# Reading a nanobody interface, swap by swap

A tryptophan, the bulkiest of the amino acids, sits in a loop of the bacterial protein ADP-ribosylation/crystallin J1, in a site that mixes aromatic rings with charged side chains. That site was the target for a series of nanobody variants.

Target sequence: MRHDSATTLLYRPVNQAELDLIAASGWLEFPPRLPEQPFFYPVLNEQYAAQIARDWNVPYYGVGYVLRFAVDADYADTFPVQNVGNREHNELWVPAEELAEFNRHIVGQIEVISIFNAE

Starting nanobody: QVQLVESGGGLVQAGGSLRLSCAASGFISSIRSMNWFRRAPGKEREFVAAIASRTGDTFYTDSVQGRFTISRDHAKNTVSLQMNSLRPEDTAVYYCAALLGASTDDLDYWGQGTRVTVSA

Co-folded model of the target and the binder:
Amino acid sequence: MRHDSATTLLYRPVNQAELDLIAASGWLEFPPRLPEQPFFYPVLNEQYAAQIARDWNVPYYGVGYVLRFAVDADYADTFPVQNVGNREHNELWVPAEELAEFNRHIVGQIEVISIFNAE
Amino acid sequence: QVQLVESGGGLVQAGGSLRLSCAASGFISSIRSMNWFRRAPGKEREFVAAIASRTGDTFYTDSVQGRFTISRDHAKNTVSLQMNSLRPEDTAVYYCAALLGASTDDLDYWGQGTRVTVSA
């Protein structure tokens, strides 16, 4: 019997195109990286994801979504946290070739938790 | 905007070494990572190595792990790729690329490339 696995909540700001691919997976998987995207970058807090969705995705794509998902905590800990800005700008860098394995460690479904639209 | 200029490519015999450099200029304060990619004849461009700007953590594709070392010189705003134990399959045009802020997953800026030829 598995010890009640701690999970880590992670977030991802996405545009409509990525959301549609995730929905097509039954809300189970993130899509493979494009050839020149070496990493998948889930973020560690909701406010950071919301900032990206609101301040970047809306101006560039017309809409931004914040997704939330759980991953096995021990597995998530194998990826070092990268700070890429102020104190809350923390993310994981998941190599593109590891994304298929990463998806297998997602617990439950990927959920849309926020939607931002152009005014 | 960021400009990237690679140098240090050339011809080397198998087993030899080369050091590539990438000089970055422009609005470099927002660079999230510096990256090396390569494109072998008849193949797609592939990831080689990355260095995270703030932490200095390094990442390598499996085929170069242990042979190549990415490093950064903050004083000169340069990133280097030390390539040791070179093999003919390392022959490629090598590109420096920069990822800015958390705004996209795409590499935002690319250099012109520098050619590395490894002879048997």

Every structure and outcome here was computed by a prediction model, with nothing measured in an assay. Numbering runs sequentially along each chain and follows no antibody scheme.

At the start, the nanobody's first two binding loops, CDR1 and CDR2, lay against that tryptophan, W93, and target Q82 and V84. Its framework met the target loop carrying E36, P38 and F39, while CDR3 reached target R12, R33, Y41 and W56. Each swap changed the nanobody and was made on the template, meaning the best design so far.

## 1. G101T

G101, in CDR3, had no steady contact with the target. As a result of G101T, predicted affinity rose, and the variant became the template. The threonine hydrogen-bonded to the backbone of target V84 and rested against target V84 and H89. It probably helped by filling space that glycine had left empty.

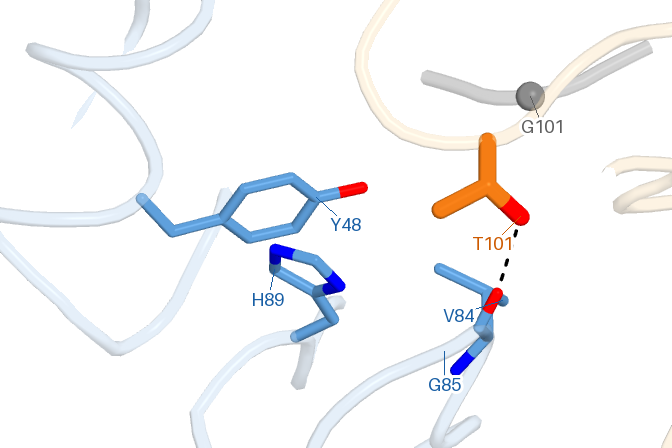
G101T beside target Y48, V84 and H89, with the old residue in gray, the new one in orange and the target's residues in blue. These views use one predicted model apiece and draw its polar contacts as dashes; the text counts only contacts that most of the models share.

## 2. R32W+S103T

R32, in CDR1, formed a salt bridge with target E91, hydrogen-bonded to target Y48 and lay against target V84 and W93. S103, in CDR3, touched target W56. R32W+S103T was expected to weaken binding severely. The model could not place this nanobody reliably, so no contacts explain the drop, though losing the arginine's charge is a plausible cause.

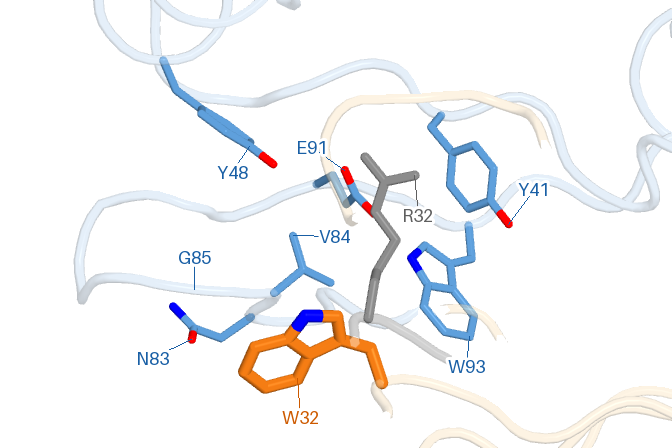
R32W among target Y41, Y48, V84, E91 and W93.

## 3. L107Y

L107, in CDR3, only grazed target E36. Next to the template, the L107Y variant was predicted to bind about equally well, and leucine stayed. The tyrosine leaned on target P38, while nanobody T104 lost touch with target Y61. Small gains and losses may have cancelled out.

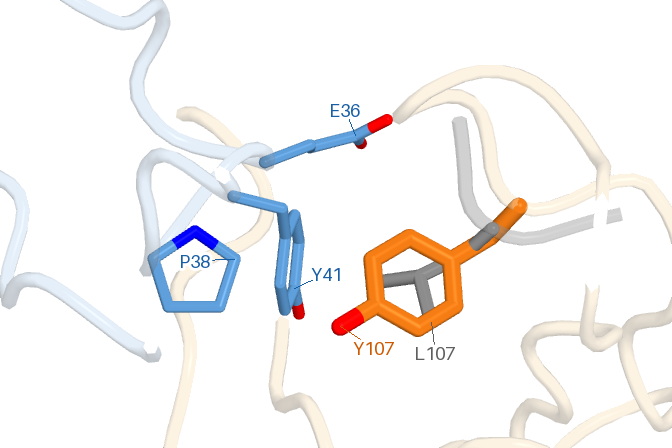
L107Y with target E36, P38 and Y41.

## 4. A52L+D57Y

In CDR2, A52 sat against target W93 and D57 hydrogen-bonded to target Q82. Per the model, binding after A52L+D57Y fell below the template's. Both larger side chains pressed on target Q82, which lost its hydrogen bonds to nanobody positions 55 and 57. Crowding a polar contact may have been the cost, though neither swap was tested alone.

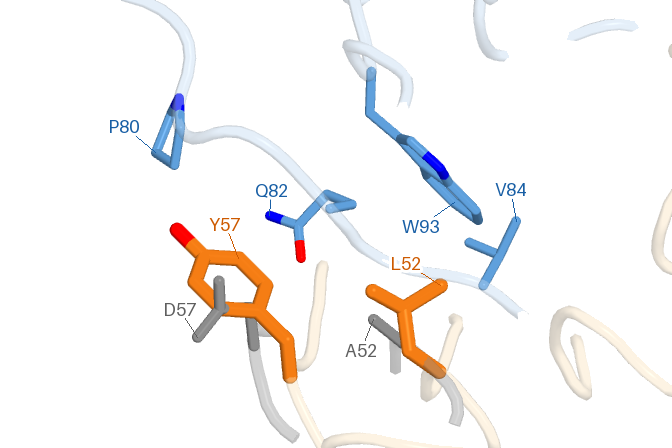
A52L+D57Y with target P80, Q82, V84 and W93.

## 5. R54S+L99Y

R54, in CDR2, lay along target V84 and G85, and L99, in CDR3, touched target Y41. With R54S+L99Y, a great deal of predicted affinity was lost. The serine bonded to the backbone of target N83. The tyrosine left target Y41 for P38 and the E36 backbone, and nanobody T101 and D106 lost hydrogen bonds. The ring may have disturbed CDR3, but the serine could share the blame.

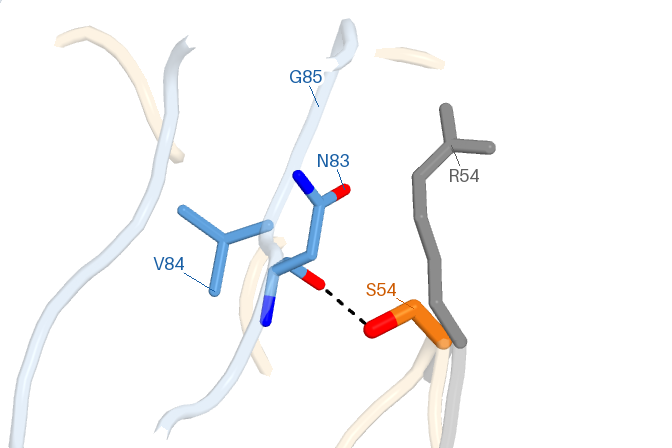
R54S with target N83, V84 and G85.

## 6. L99V

Here L99, which rested on target Y41, was shortened. L99V was expected to leave binding roughly as it was, so the template stood. Valine only brushed that ring, and nanobody T101 lost its hydrogen bond, but nanobody R32 gained contact with target Y41, perhaps compensating.

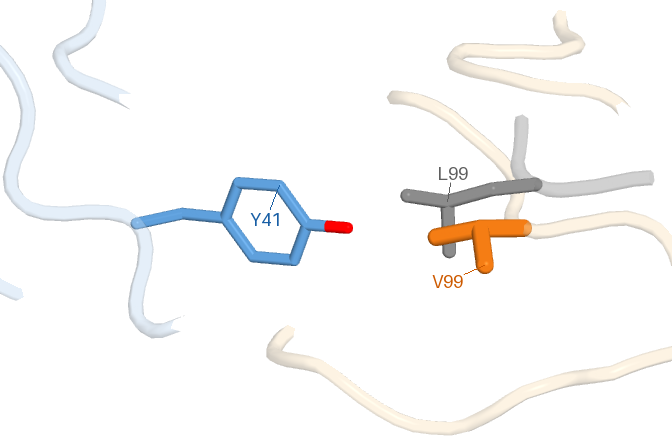
L99V beside target Y41.

## 7. R32G

This swap removed the side chain linking CDR1 to target Y48, V84, E91 and W93. Compared with the template, the R32G variant was predicted to bind worse. Glycine scarcely reached target V84 and W93, and the nanobody shifted position. Losing the salt bridge and the packing around it was the likely reason.

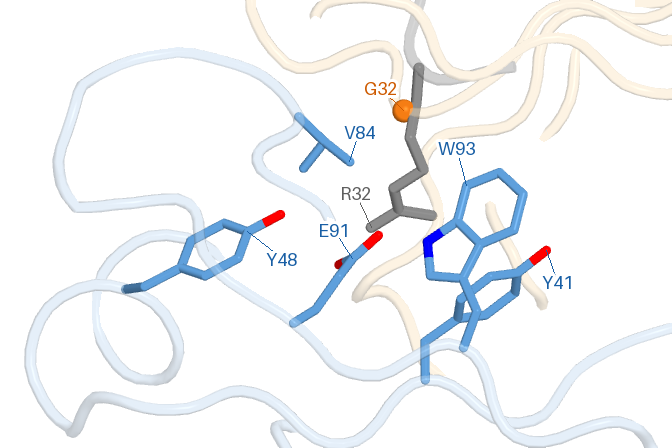
R32G with target Y48, V84, E91 and W93.

## 8. T55Y+T104Y

T55, in CDR2, hydrogen-bonded to target Q82, while T104, in CDR3, nestled against target W56 and Y61. Modelled binding after T55Y+T104Y moved sharply downward. Y55 met target N83, and Y104 found new partners including target R12, Y41 and I52. However, the nanobody shifted, pulling its R32 off target W93 and its T101 off target V84. Making room for the rings apparently cost more than their contacts returned.

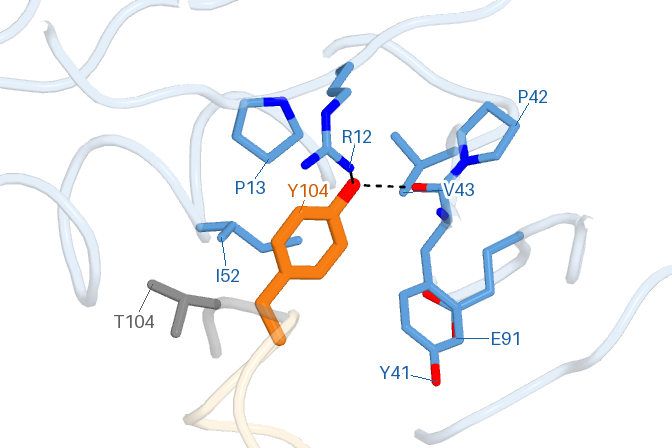
T104Y with target R12, P13, Y41, V43 and I52.

## 9. T101S+T104P

T101 engaged target V84 and H89, and T104 touched target W56 and Y61. As a result of T101S+T104P, computed affinity declined. Those contacts disappeared, leaving the serine just brushing target Y48 and the proline target Y41. Serine lacks threonine's methyl group and proline constrains the backbone, so either could have loosened the loop's fit.

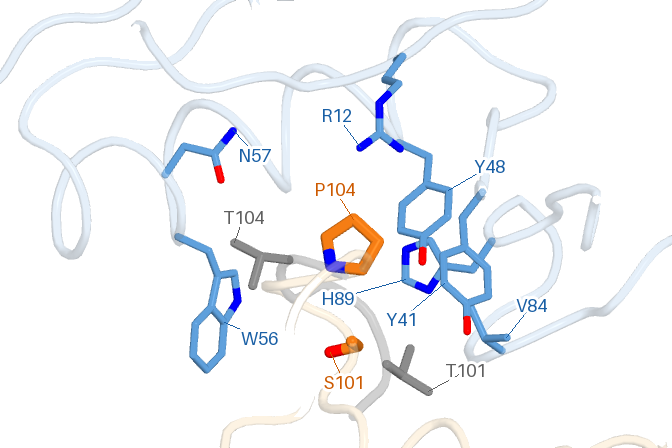
T101S+T104P with target Y41, Y48, W56, V84 and H89.

## 10. R32Y

Tyrosine replaced R32, the partner of target E91 and Y48, with nothing else changed. R32Y was expected to weaken binding greatly, and no dependable arrangement of the complex emerged. Since glycine had done less damage, a rigid ring may have added a poor fit to the loss of charge.

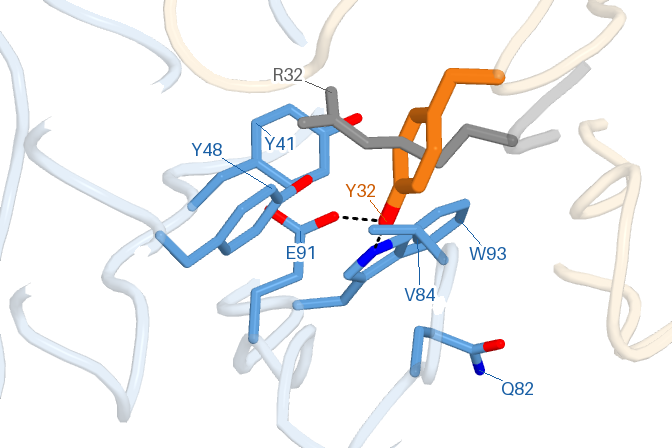
R32Y with target Y48, Q82, V84, E91 and W93.

## 11. R54Q+T55S

R54 lay on target V84 and G85, while T55 both touched and hydrogen-bonded to target Q82. The R54Q+T55S variant was predicted to bind better than the template and took its place. Glutamine settled against target N83 and V84, serine kept the hydrogen bond, and nanobody R32 gained contact with target Y41. Slimmer polar side chains may suit this stretch, although the credit belongs to the pair.

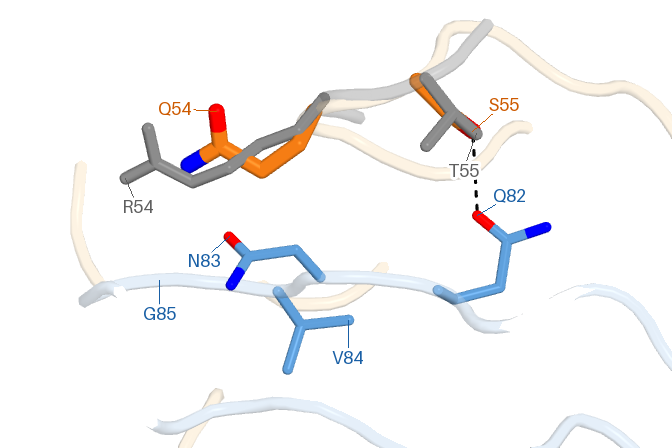
R54Q+T55S with target Q82, N83, V84 and G85.

## 12. R32Y+S103R

R32 now contacted target Y41 as well as Y48, V84, E91 and W93, and S103 still touched target W56. Per the model, binding after R32Y+S103R dropped far below the template's. The nanobody's placement was too uncertain to read contacts from. R32Y alone had done the same to the previous template, so little can be inferred about S103R.

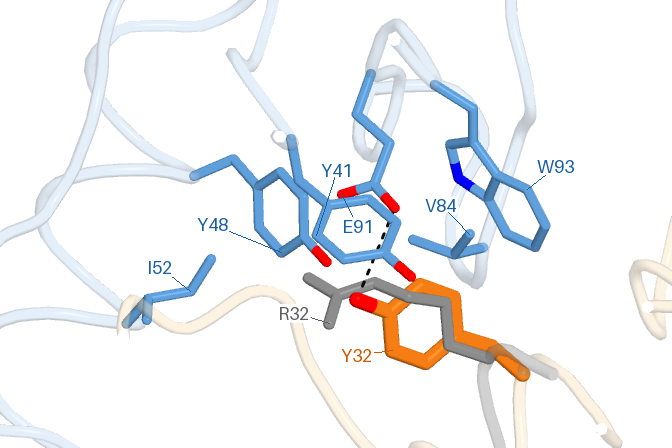
R32Y with target Y41, Y48, I52, E91 and W93.

## 13. L100F

L100, in CDR3, rested on target W56. With L100F, predicted affinity fell. Phenylalanine kept the same partner and CDR2 gained hydrogen bonds to the target backbone, but nanobody R32 let go of target Y48 and W93, and nanobody T101 lost its hydrogen bond. The extra bulk probably nudged useful neighbours out of place.

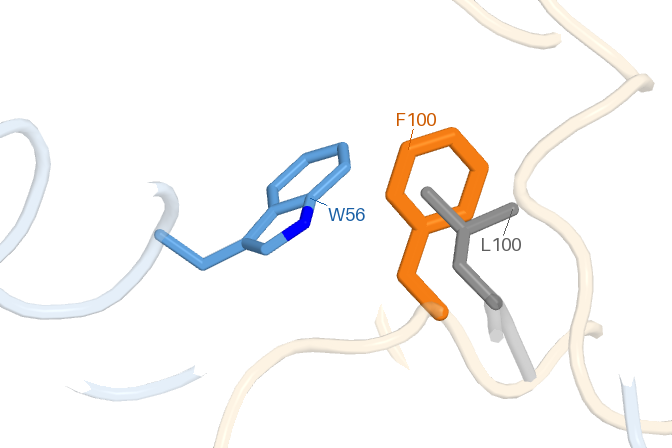
L100F beside target W56.

## 14. D57L

The carboxylate of nanobody D57 accepted a hydrogen bond from target Q82. D57L was expected to weaken binding. Leucine, whose side chain cannot form that bond, touched target P80 instead, and nanobody D106 lost its bond to target Y61. Together with variant 4, this suggests that the polar contact was worth more than added packing.

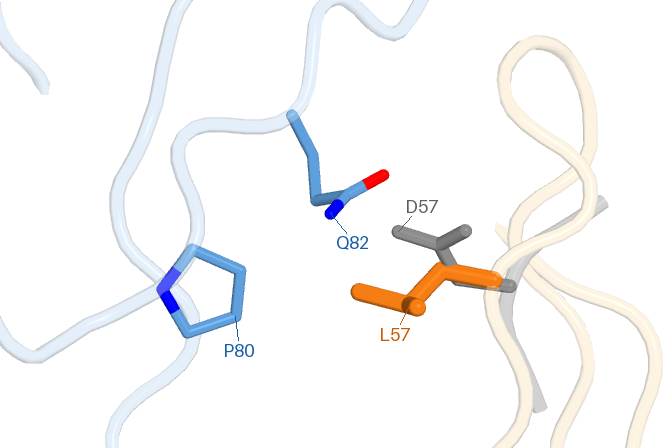
D57L with target P80 and Q82.

## 15. R32M+S103L

R32 paired with target E91 amid aromatic rings, and S103 sat on target W56. Next to the template, the R32M+S103L variant bound worse in the model. Methionine touched target Y48 and V84, and leucine touched target I52 and W56, but the nanobody shifted and its T101 left target V84. Methionine resembles arginine's flexible stem without the charged tip, which again points to the polar contacts, though S103L may have contributed.

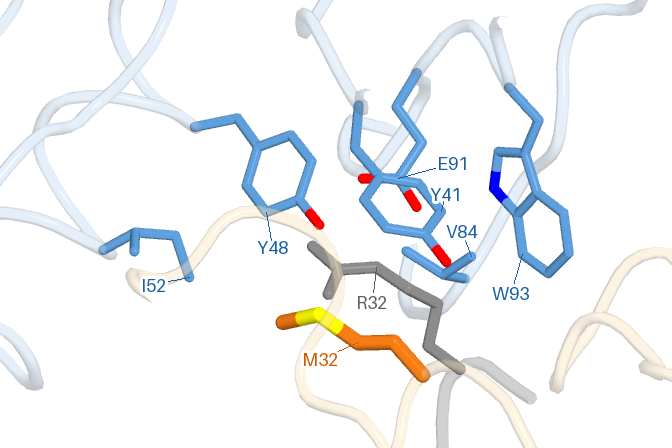
R32M with target Y41, Y48, V84, E91 and W93.

## 16. F59M+A102Q

F59, in CDR2, lay against target F39 and W93, while A102, in CDR3, touched target Q51. As a result of F59M+A102Q, modelled affinity decreased. Both positions kept their partners, so the contacts explain little, although nanobody R32 parted from target W93. A flat ring may suit those target aromatics better than methionine does.

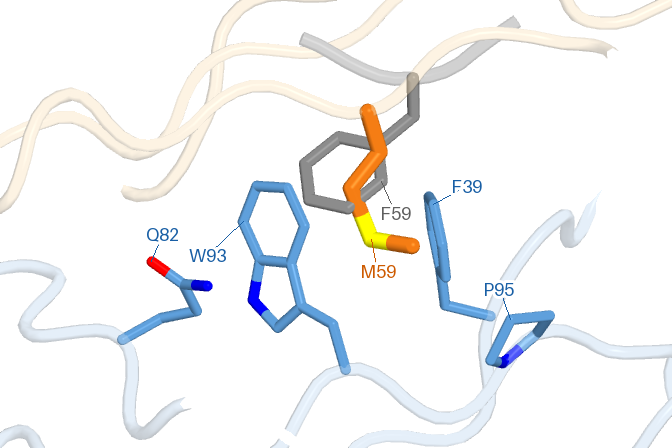
F59M with target F39, Q82, W93 and P95.

## 17. A102L+D108Y

In CDR3, A102 touched target Q51 and D108 leaned on target W56. A102L+D108Y was expected to improve binding, and the variant became the template. Leucine spread across target Y48, Q51 and H89, whereas tyrosine only skimmed target E36, P38 and Y41. Nanobody L107 also gained contact with target W56. The leucine's broader packing is an appealing explanation, but no variant separated the swaps.

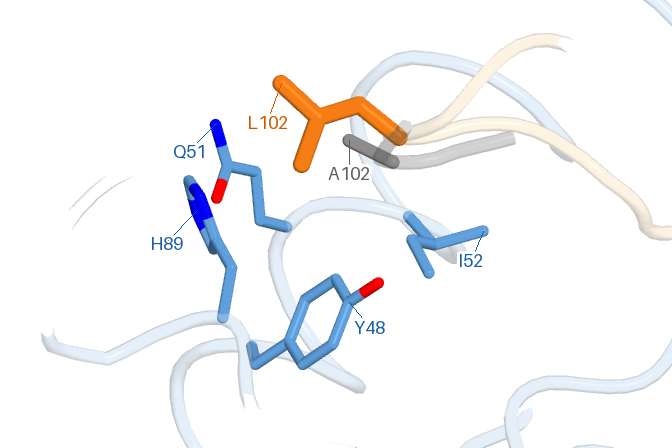
A102L with target Y48, Q51, I52 and H89.

## 18. S103F+D105Y

S103 touched target W56, while D105, also in CDR3, formed salt bridges with target R12 and R33 and lay against target Y41. Per the model, binding after S103F+D105Y moved neither clearly up nor down, and the template was kept. Phenylalanine covered target W56 and Y60, and tyrosine hydrogen-bonded to target N15 and E18. These contacts may have offset the lost salt bridges.

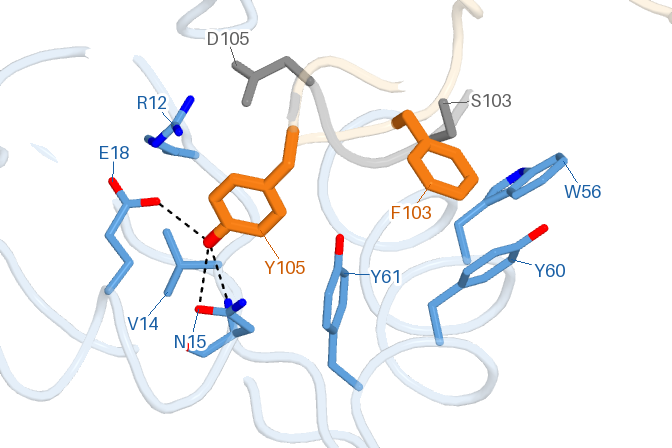
S103F+D105Y with target R12, N15, E18, W56, Y60 and Y61.

## What this target wants from a binder

Variant 17 was the best overall. It carried G101T+R54Q+T55S+A102L+D108Y and was predicted to bind far better than the start, with a confidently modelled interface.

Final nanobody: QVQLVESGGGLVQAGGSLRLSCAASGFISSIRSMNWFRRAPGKEREFVAAIASQSGDTFYTDSVQGRFTISRDHAKNTVSLQMNSLRPEDTAVYYCAALLTLSTDDLYYWGQGTRVTVSA

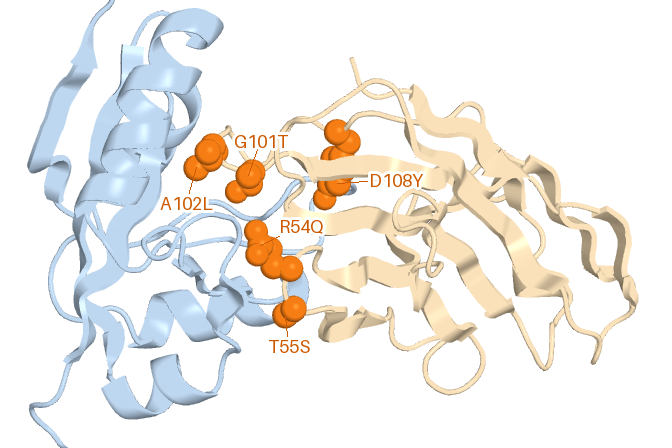
The final complex, with the target in pale blue, the nanobody in pale orange and the side chains that differ from the start as orange spheres.

Above all, the predictions favor arginine at nanobody position 32, where it pairs with target E91 and lies against target Y41, V84 and W93. Every variant that replaced it fared worse, especially those with an aromatic ring there.

In CDR2, they favor modest polar residues, Q54, S55 and D57, along target Q82 to V84, with small A52 and aromatic F59 against target W93. In CDR3, they favor threonine at 101 against target V84, leucine over phenylalanine at 100, and leucine at 102 across target Y48, Q51 and H89, tested only alongside Y108. The framework contacts with target E36 and P38 were never varied.

Valine at nanobody position 99, tyrosine at 107 and paired aromatics at 103 and 105 were tolerated without predicted gain. The changes to avoid are those that strip the charge from 32, give up hydrogen bonds to target Q82, or add bulk that dislodges nanobody R32 and T101.